Redesigning a nanobody against a RES domain-containing protein

The target, a RES domain-containing protein from a Deltaproteobacteria bacterium: MIRAWRIVNARNTTTAFSGDGSRRSGGRWNSRGYRAVYLADSLALATLEVMVHGVSYATLQNYVCIVATIPKKIIQEVDLKSLPRNWQDDLPPAEVRELGDRWLNEQKSAALKVPSAVIPVEFNYVLNPRHKDFRKIEIAEPLSLVFDKRLFGPRQY

The starting nanobody, numbered sequentially along its chain: QVQLVETGGGLVQAGGSLRLSCAASGNISSVFAIGWFRQAPGKQRELVAAIMTSGGTLYADSVKGRFTISRDNTKGSVYLQMNSLKPEDTAVYYCAALELGPRTDIQIYWGRGTQVTVSS

In silico complex, binder last:
């Protein structure tokens, strides 16, 4: 079993694992029209990724994190040697999306382990919510992402 | 219990360089990253660059290729080398330490900030 992390706006918790966001807009590893769910292998990486893409600290308190526990045996791994050399670009070549689209279409596994474009020696996970093994993934209740305890003294409520 | 002290801000001409320093002290055992945020007047504070305890680095798109974050593990200091500065880089720059809380929450400790002004 491995743990992976997804950060979403608190208003979107009920749809966080539907893949609807990636279906509408695509992602690094999927074209528009495909349902995929993106997770990081650590909370630290997930948090920094949203912040470098413009989520300010002030708005981060509107976000929650959700832990998914994934059986190792339903995880396939991308062959790093098969990636184009510019796969990390902000606008990656279409071959990256096409690799993910093929994996989704062929229903090869419920989870795909991919390198992080931010820190390539670390990994992210792409989930296929339409795969039969998706039900084997345990999705925890959302947790608050940020507390600012400096504004409050010790109180019992 | 984390204290952060920034140095190295100032006035510089466009195209110039500055190096910011952040000295971190106190109980940093749960700190997973140290980063630089900036805030221009009337704008929200934004992450510019971060270095993780794992050694990984992250940069905002607006500074990639121009700014470099690094760490001196001996002193516990974090540096931001800022090259090819533009007037748009003018802001107060804050060192911040990001800590994992006991309930998987994120806590941020802020330095006092240092002014960077880039003249055209």

Nothing here has been measured: every structure and every effect on binding is a computed prediction.

Candidate 1. How does predicted affinity change on replacing aspartate 105 with threonine? This residue, in the binder's CDR3 loop, has no steady contact with the target. Result: It rises sharply, and this becomes the working design. Thr105 rests against target Val146, while the binder's neighboring Thr104 gains contacts with target Cys65 and Leu143 and a hydrogen bond to the Ser144 backbone. Removing a charge probably lets the loop settle on this largely nonpolar stretch.

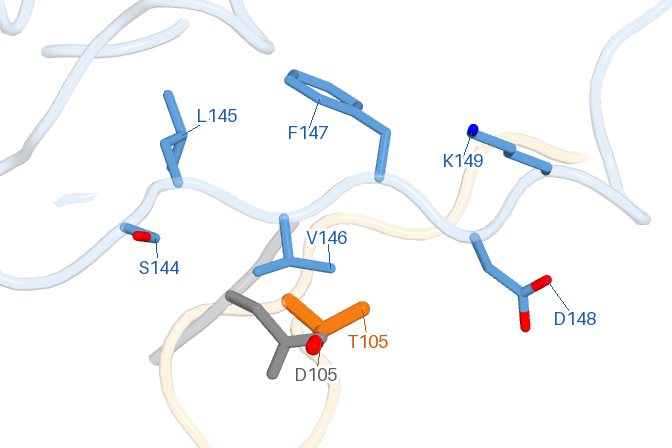
Aspartate 105 to threonine beside target Ser144 to Lys149, with the old side chain gray, the new one orange and target residues blue. In every panel, a dashed line is a polar contact in that particular model; a bond that most other predictions lack is treated as absent in the text.

Candidate 2. Is predicted binding preserved, improved or reduced by changing phenylalanine 32 to aspartate? The binder's CDR1 ring lies against Ala44 and Leu48 on a target helix. Result: Greatly reduced. Asp32 only grazes Ala44 and loses Leu48. A short, charged side chain likely pays to shed its water while covering little of the greasy patch.

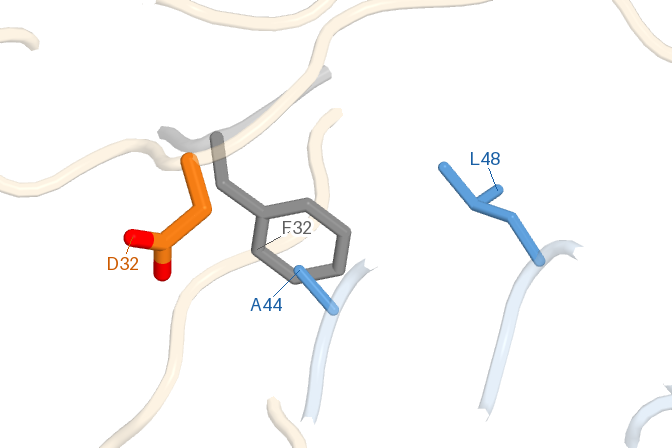
Phenylalanine 32 to aspartate, with target Ala44 and Leu48.

Candidate 3. Could phenylalanine 32 to tyrosine boost predicted binding? This adds a hydroxyl to the ring touching target Ala44 and Leu48. Result: No, binding likely stays level, and the working design keeps phenylalanine. Tyr32 preserves both contacts and hydrogen-bonds to target Thr47, while binder Trp110 loses touch with target Phe152. The ring seems to matter more than the extra bond.

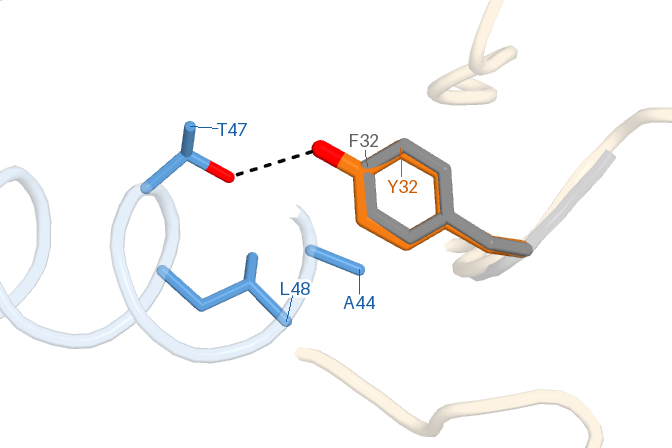
Phenylalanine 32 to tyrosine, with target Ala44, Thr47 and Leu48.

Candidate 4. Would predicted binding suffer from phenylalanine 32 to leucine, alanine 33 to threonine and isoleucine 108 to leucine together? In CDR1, Phe32 covers target Ala44 and Leu48, and Ala33 brushes Leu48. In CDR3, Ile108 meets target Tyr57 and Phe147. Result: Yes, badly. The binder cannot be placed reliably, so there are no new contacts to read, and this candidate alone cannot tell us which replacement is responsible.

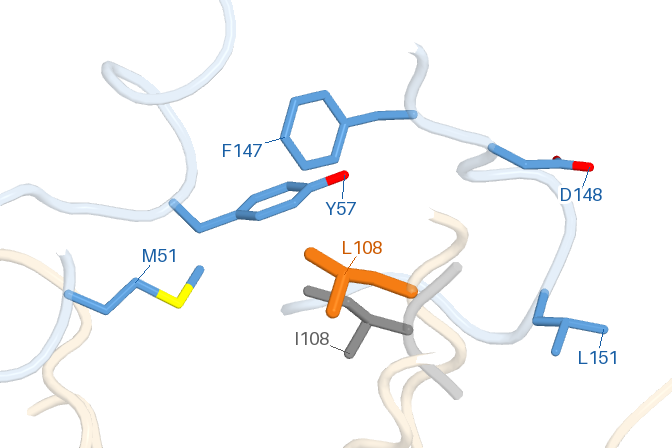
Isoleucine 108 to leucine, with target Met51, Tyr57 and Phe147.

Candidate 5. Is a variant with methionine 52 to phenylalanine, threonine 53 to serine and serine 54 to asparagine predicted to bind worse than the working design? In CDR2, Met52 touches target Leu48, Ile119 and Glu122, Thr53 has no steady partner, and Ser54 hydrogen-bonds to Glu122. Result: Yes, worse. Phe52 keeps Leu48 and Ile119 but trades Glu122 for target Leu45, Ser53 stays out of contact, and Asn54 only skims the surface. Losing hold of Glu122 may contribute, though the replacements cannot be separated.

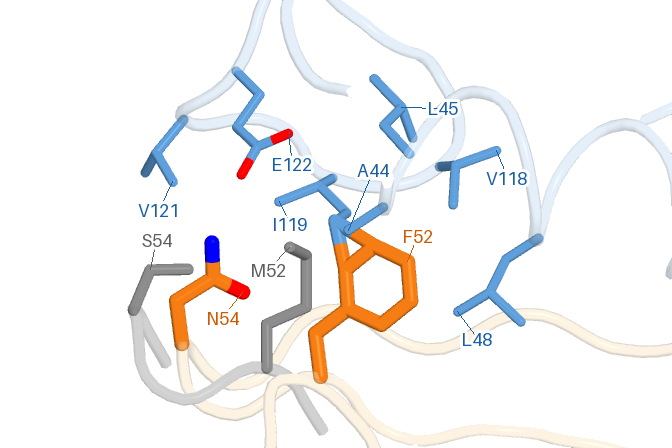
Methionine 52 to phenylalanine and serine 54 to asparagine, with target Leu45, Leu48, Ile119 and Glu122.

Candidate 6. Does glycine 56 to arginine cost anything in predicted binding? This CDR2 glycine lightly brushes target Ile119 and Val121. Result: Yes, a great deal. Arg56 reaches target Val118 and hydrogen-bonds to the Ala117 backbone, but binder Ser54 loses its bond to target Glu122, binder Leu58 leaves target Ile119, and binder Thr104 loses a backbone bond to target Val146. A long side chain here probably disturbs the surrounding fit.

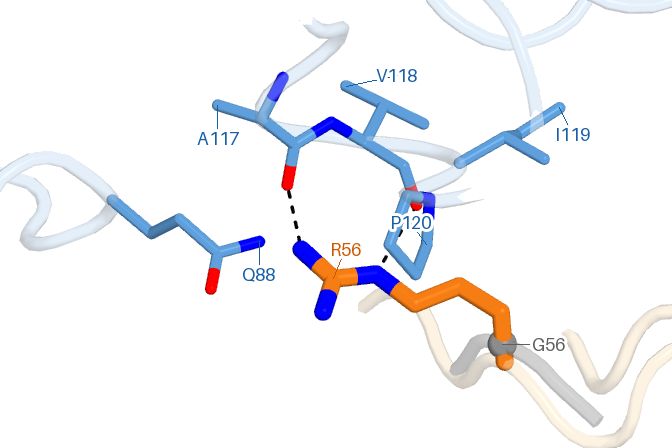
Glycine 56 to arginine near target Ala117, Val118 and Ile119, with the old binder laid onto the new pose.

Candidate 7. What happens to predicted affinity with phenylalanine 32 to valine? The ring being replaced spans target Ala44 and Leu48. Result: It falls. Val32 reaches only Ala44. Binder Leu98 also picks up Ala44, but binder Thr104 loses target Cys65 and its bonds to the Ser144 and Val146 backbones. Being nonpolar is apparently not enough at position 32.

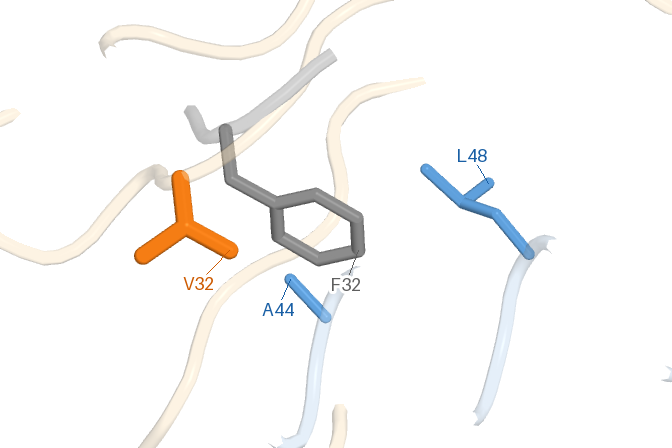
Phenylalanine 32 to valine, with target Ala44 and Leu48.

Candidate 8. Does phenylalanine 32 to leucine, on its own, preserve, improve or reduce predicted binding? Again, the contacts concerned are target Ala44 and Leu48. Result: It reduces it greatly, leaving no trustworthy pose. This replacement alone could account for candidate 4. Since only tyrosine matches phenylalanine, the patch seems to need a flat aromatic ring, although the contacts do not explain why leucine fares worse than valine.

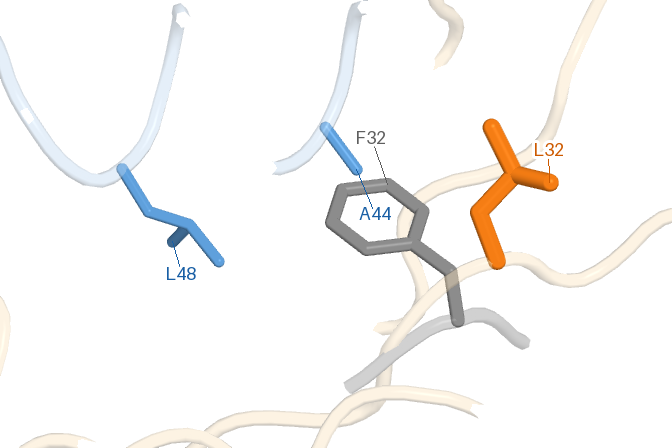
Phenylalanine 32 to leucine, with target Ala44 and Leu48.

Candidate 9. Might threonine 57 to tryptophan strengthen predicted binding? This CDR2 threonine only grazes target Val118 and Ile119. Result: No, binding likely stays level, and the working design is unchanged. Trp57 is just as loosely engaged with the same pair, suggesting that its extra bulk lies outside the interface.

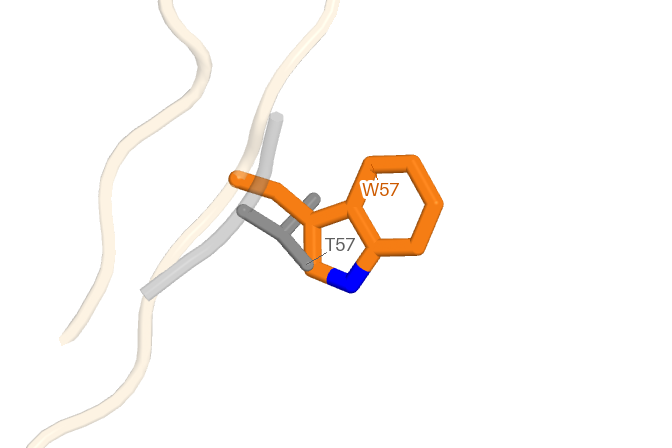
Threonine 57 to tryptophan, with no target residue close enough to be drawn.

Candidate 10. Would predicted binding suffer with threonine 104 to asparagine, isoleucine 106 to valine and isoleucine 108 to phenylalanine, all in CDR3? Thr104 touches target Leu43, Cys65 and Leu143 and bonds to the Ser144 and Val146 backbones. Ile106 lies on target Leu145 and Phe147, pairing its backbone with Val146 and Asp148. Ile108 contacts target Tyr57 and Phe147. Result: No, it improves, and all three enter the working design. The binder shifts position. Asn104 hydrogen-bonds to target Trp5 and touches Val67. Val106 meets target Leu43 and Thr47, with its backbone now paired to Leu145 and Phe147. Phe108 nestles among target Met51, Tyr57, Leu60 and Val146. In the framework, binder Gln44 and Arg45 gain hydrogen bonds to target Thr59 and Tyr57 respectively. The new seating plausibly fits better, but no single replacement can take the credit.

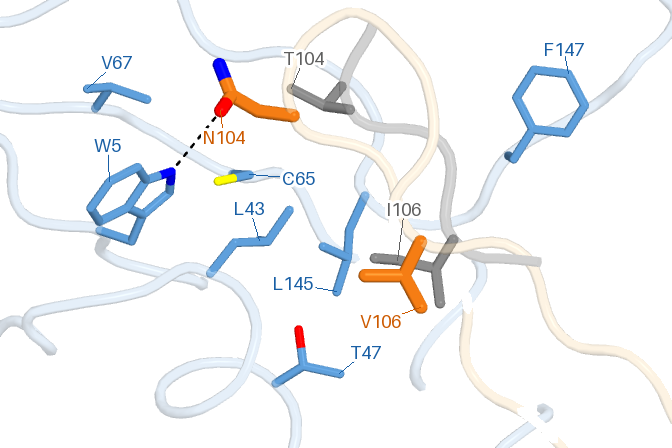
Threonine 104 to asparagine and isoleucine 106 to valine, with target Trp5, Leu43, Thr47, Val67, Leu145 and Phe147.

Candidate 11. Is the threonine 105 to valine variant a weaker predicted binder than the working design? Thr105 now sits against target Leu145 and Phe147. Result: Yes, weaker. Val105 keeps only Phe147, and binder Pro102 and Gln107 both lose that ring. Valine is nearly threonine's shape, so the hydroxyl may help arrange the loop, though it shows no hydrogen bond to the target.

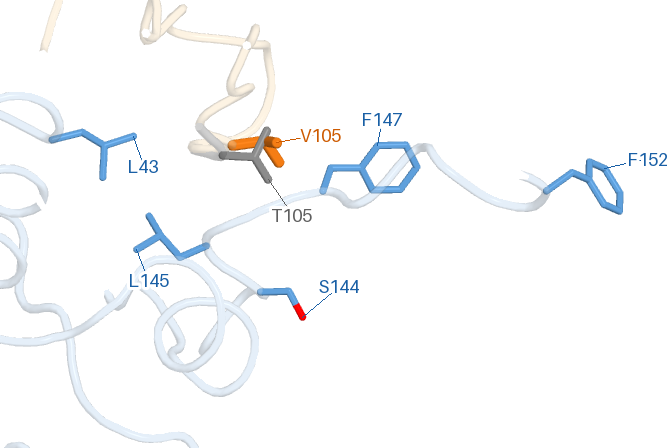
Threonine 105 to valine, with target Leu145 and Phe147.

Candidate 12. Is there a predicted cost in returning phenylalanine 108 to isoleucine? The ring occupies the pocket formed by target Met51, Tyr57, Leu60 and Val146. Result: Yes, a large one. Ile108 touches only target Tyr57 and Phe147, and binder Gln44 loses its bond to target Thr59. A few contacts appear elsewhere without compensating. This isolates Phe108 as important to the working design, probably because it fills the pocket.

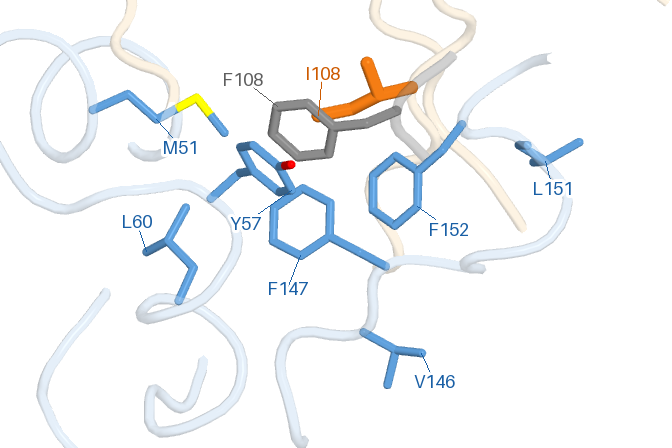
Phenylalanine 108 to isoleucine, with target Met51, Tyr57, Leu60, Val146 and Phe147.

Candidate 13. How does predicted affinity respond to phenylalanine 108 to valine? The same ring, with its contacts to target Met51, Tyr57, Leu60 and Val146, is exchanged. Result: It falls steeply. Val108 merely brushes target Leu151, the binder shifts, and its Gln44 loses target Ser56 and Thr59. Both smaller branched side chains appear unable to anchor this pose.

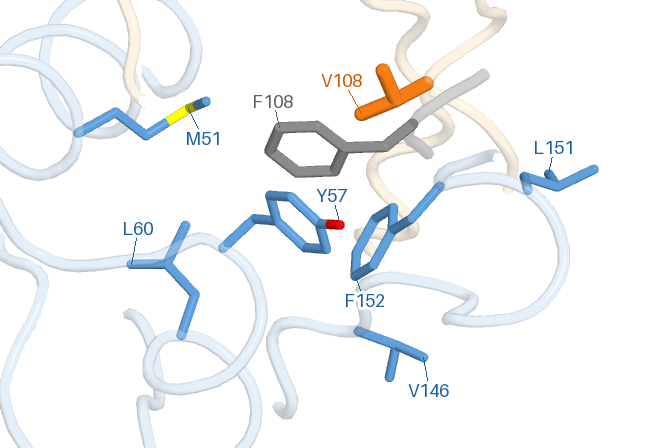
Phenylalanine 108 to valine, with target Met51, Tyr57, Leu60, Val146 and Leu151.

Candidate 14. Is predicted binding preserved, improved or reduced by methionine 52 to arginine? This CDR2 methionine lies along target Leu48, Ile119 and Glu122. Result: Improved, and Arg52 joins the working design. It keeps Leu48 and Ile119 and forms a salt bridge with Glu122. Arginine probably suits this mixed surface because its carbon chain covers the nonpolar residues while its positive tip meets the acid.

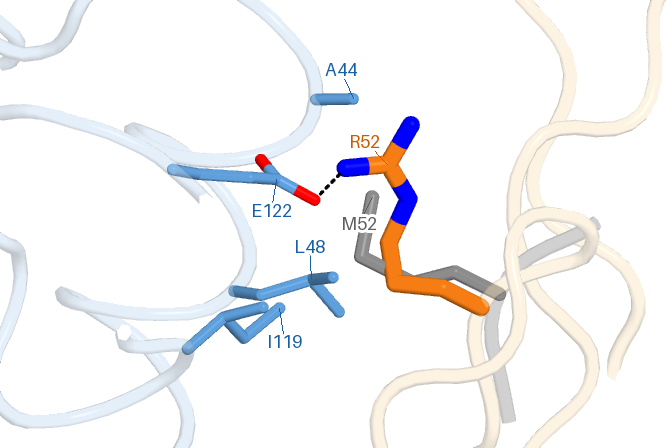
Methionine 52 to arginine, with target Leu48, Ile119 and Glu122.

Candidate 15. Could tyrosine 109 to threonine boost predicted binding? This CDR3 tyrosine has no lasting contact with the target. Result: No, binding likely stays level, so Tyr109 remains. Threonine finds no partner either, suggesting that this side chain contributes little in the current pose.

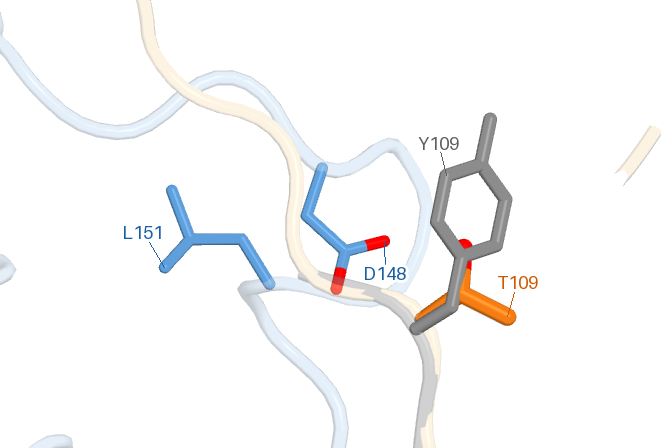
Tyrosine 109 to threonine, with target Asp148 and Leu151.

Candidate 16. Would phenylalanine 32 to leucine, leucine 58 to tryptophan and valine 106 to threonine together hurt predicted binding? Phe32 covers target Ala44 and Leu48, and CDR2's Leu58 touches target Leu48, Val52 and Val118. Val106 meets target Leu43 and Thr47 and pairs with the Leu145 and Phe147 backbones. Result: Yes, severely, and no dependable pose emerges. Leu32 alone does the same in candidate 8, so the other two replacements cannot be judged.

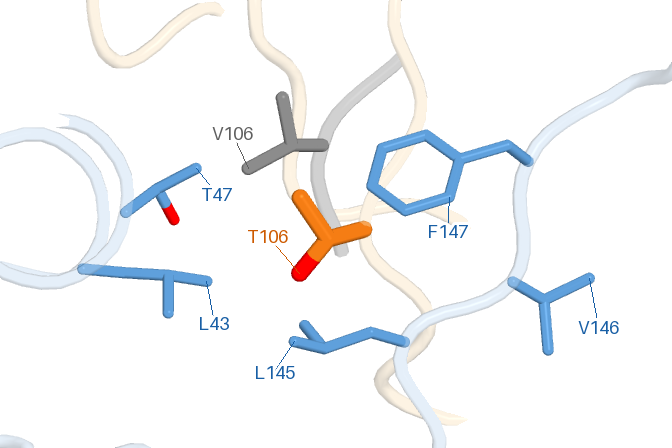
Valine 106 to threonine, with target Leu43, Thr47, Leu145 and Phe147.

Candidate 17. Is a variant combining phenylalanine 32 to leucine, asparagine 104 to aspartate and threonine 105 to alanine predicted to bind worse than the working design? Phe32 rests on target Ala44 and Leu48, Asn104 engages target Trp5 and Val67, and Thr105 touches target Leu145 and Phe147. Result: Yes, far worse, with the binder's placement uncertain. Leu32 is again a likely cause and obscures whatever the CDR3 replacements do.

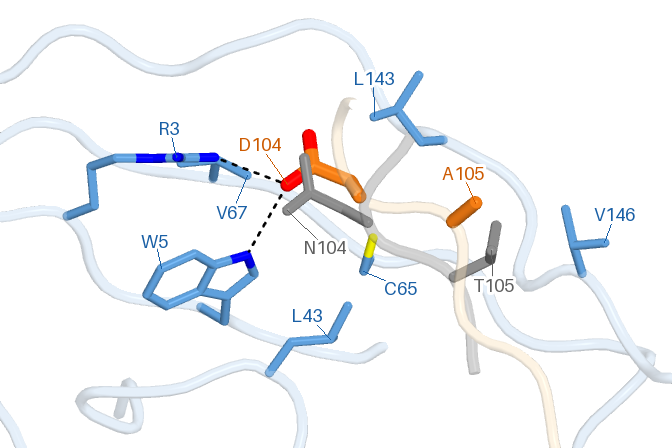
Asparagine 104 to aspartate and threonine 105 to alanine, with target Trp5, Leu43, Val67 and Val146.

Candidate 18. Does leucine 58 to valine cost any predicted binding? This CDR2 leucine contacts target Leu48, Val52 and Val118. Result: No, binding holds, and the working design keeps leucine. Val58 retains all three contacts and adds target Ile119, while binder Phe32 loses target Leu48. The gain and loss may roughly cancel.

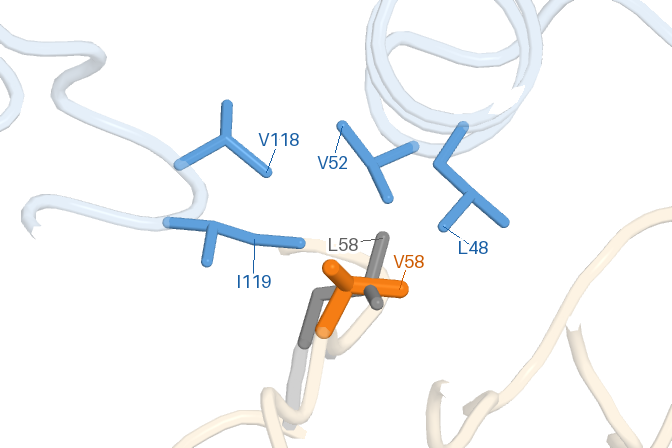
Leucine 58 to valine, with target Leu48, Val52, Val118 and Ile119.

The best design overall is candidate 14, which carries Arg52, Asn104, Thr105, Val106 and Phe108. It has a confidently modelled interface and is predicted to bind far better than the starting nanobody.

Its sequence: QVQLVETGGGLVQAGGSLRLSCAASGNISSVFAIGWFRQAPGKQRELVAAIRTSGGTLYADSVKGRFTISRDNTKGSVYLQMNSLKPEDTAVYYCAALELGPRNTVQFYWGRGTQVTVSS

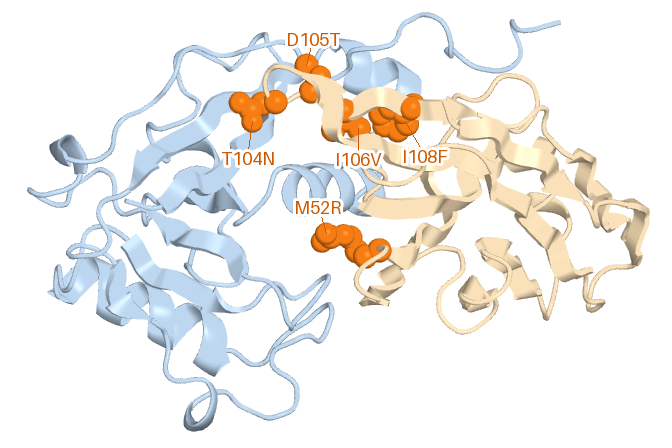
The final complex, with the target pale blue, the binder pale orange and side chains that differ from the start as orange spheres.

So what does this target want? The predictions favor two aromatic anchors on the binder: phenylalanine or tyrosine at 32, over target Ala44 and Leu48, and phenylalanine at 108, among target Met51, Tyr57, Leu60 and Val146. They favor arginine at 52, spanning nonpolar surface to reach target Glu122, and threonine at 105. Leucine and valine serve about equally at 58.

The favored pose also pairs the backbone of binder Val106 with target Leu145 and Phe147 and bonds binder Asn104 to target Trp5. The binder's framework contributes too, with Phe37 and Leu47 on target Met51, Trp110 on target Tyr57, Gln44 bonded to target Ser56 and Thr59, and Lys64 in a salt bridge with target Asp90. None of these residues is varied alone, so their individual worth is unknown.

The predictions argue against smaller, nonaromatic side chains at binder positions 32 and 108, aspartate or valine at 105, and arginine in place of Gly56. The replacements tried at 57 and 109, which hardly meet the target, make little predicted difference.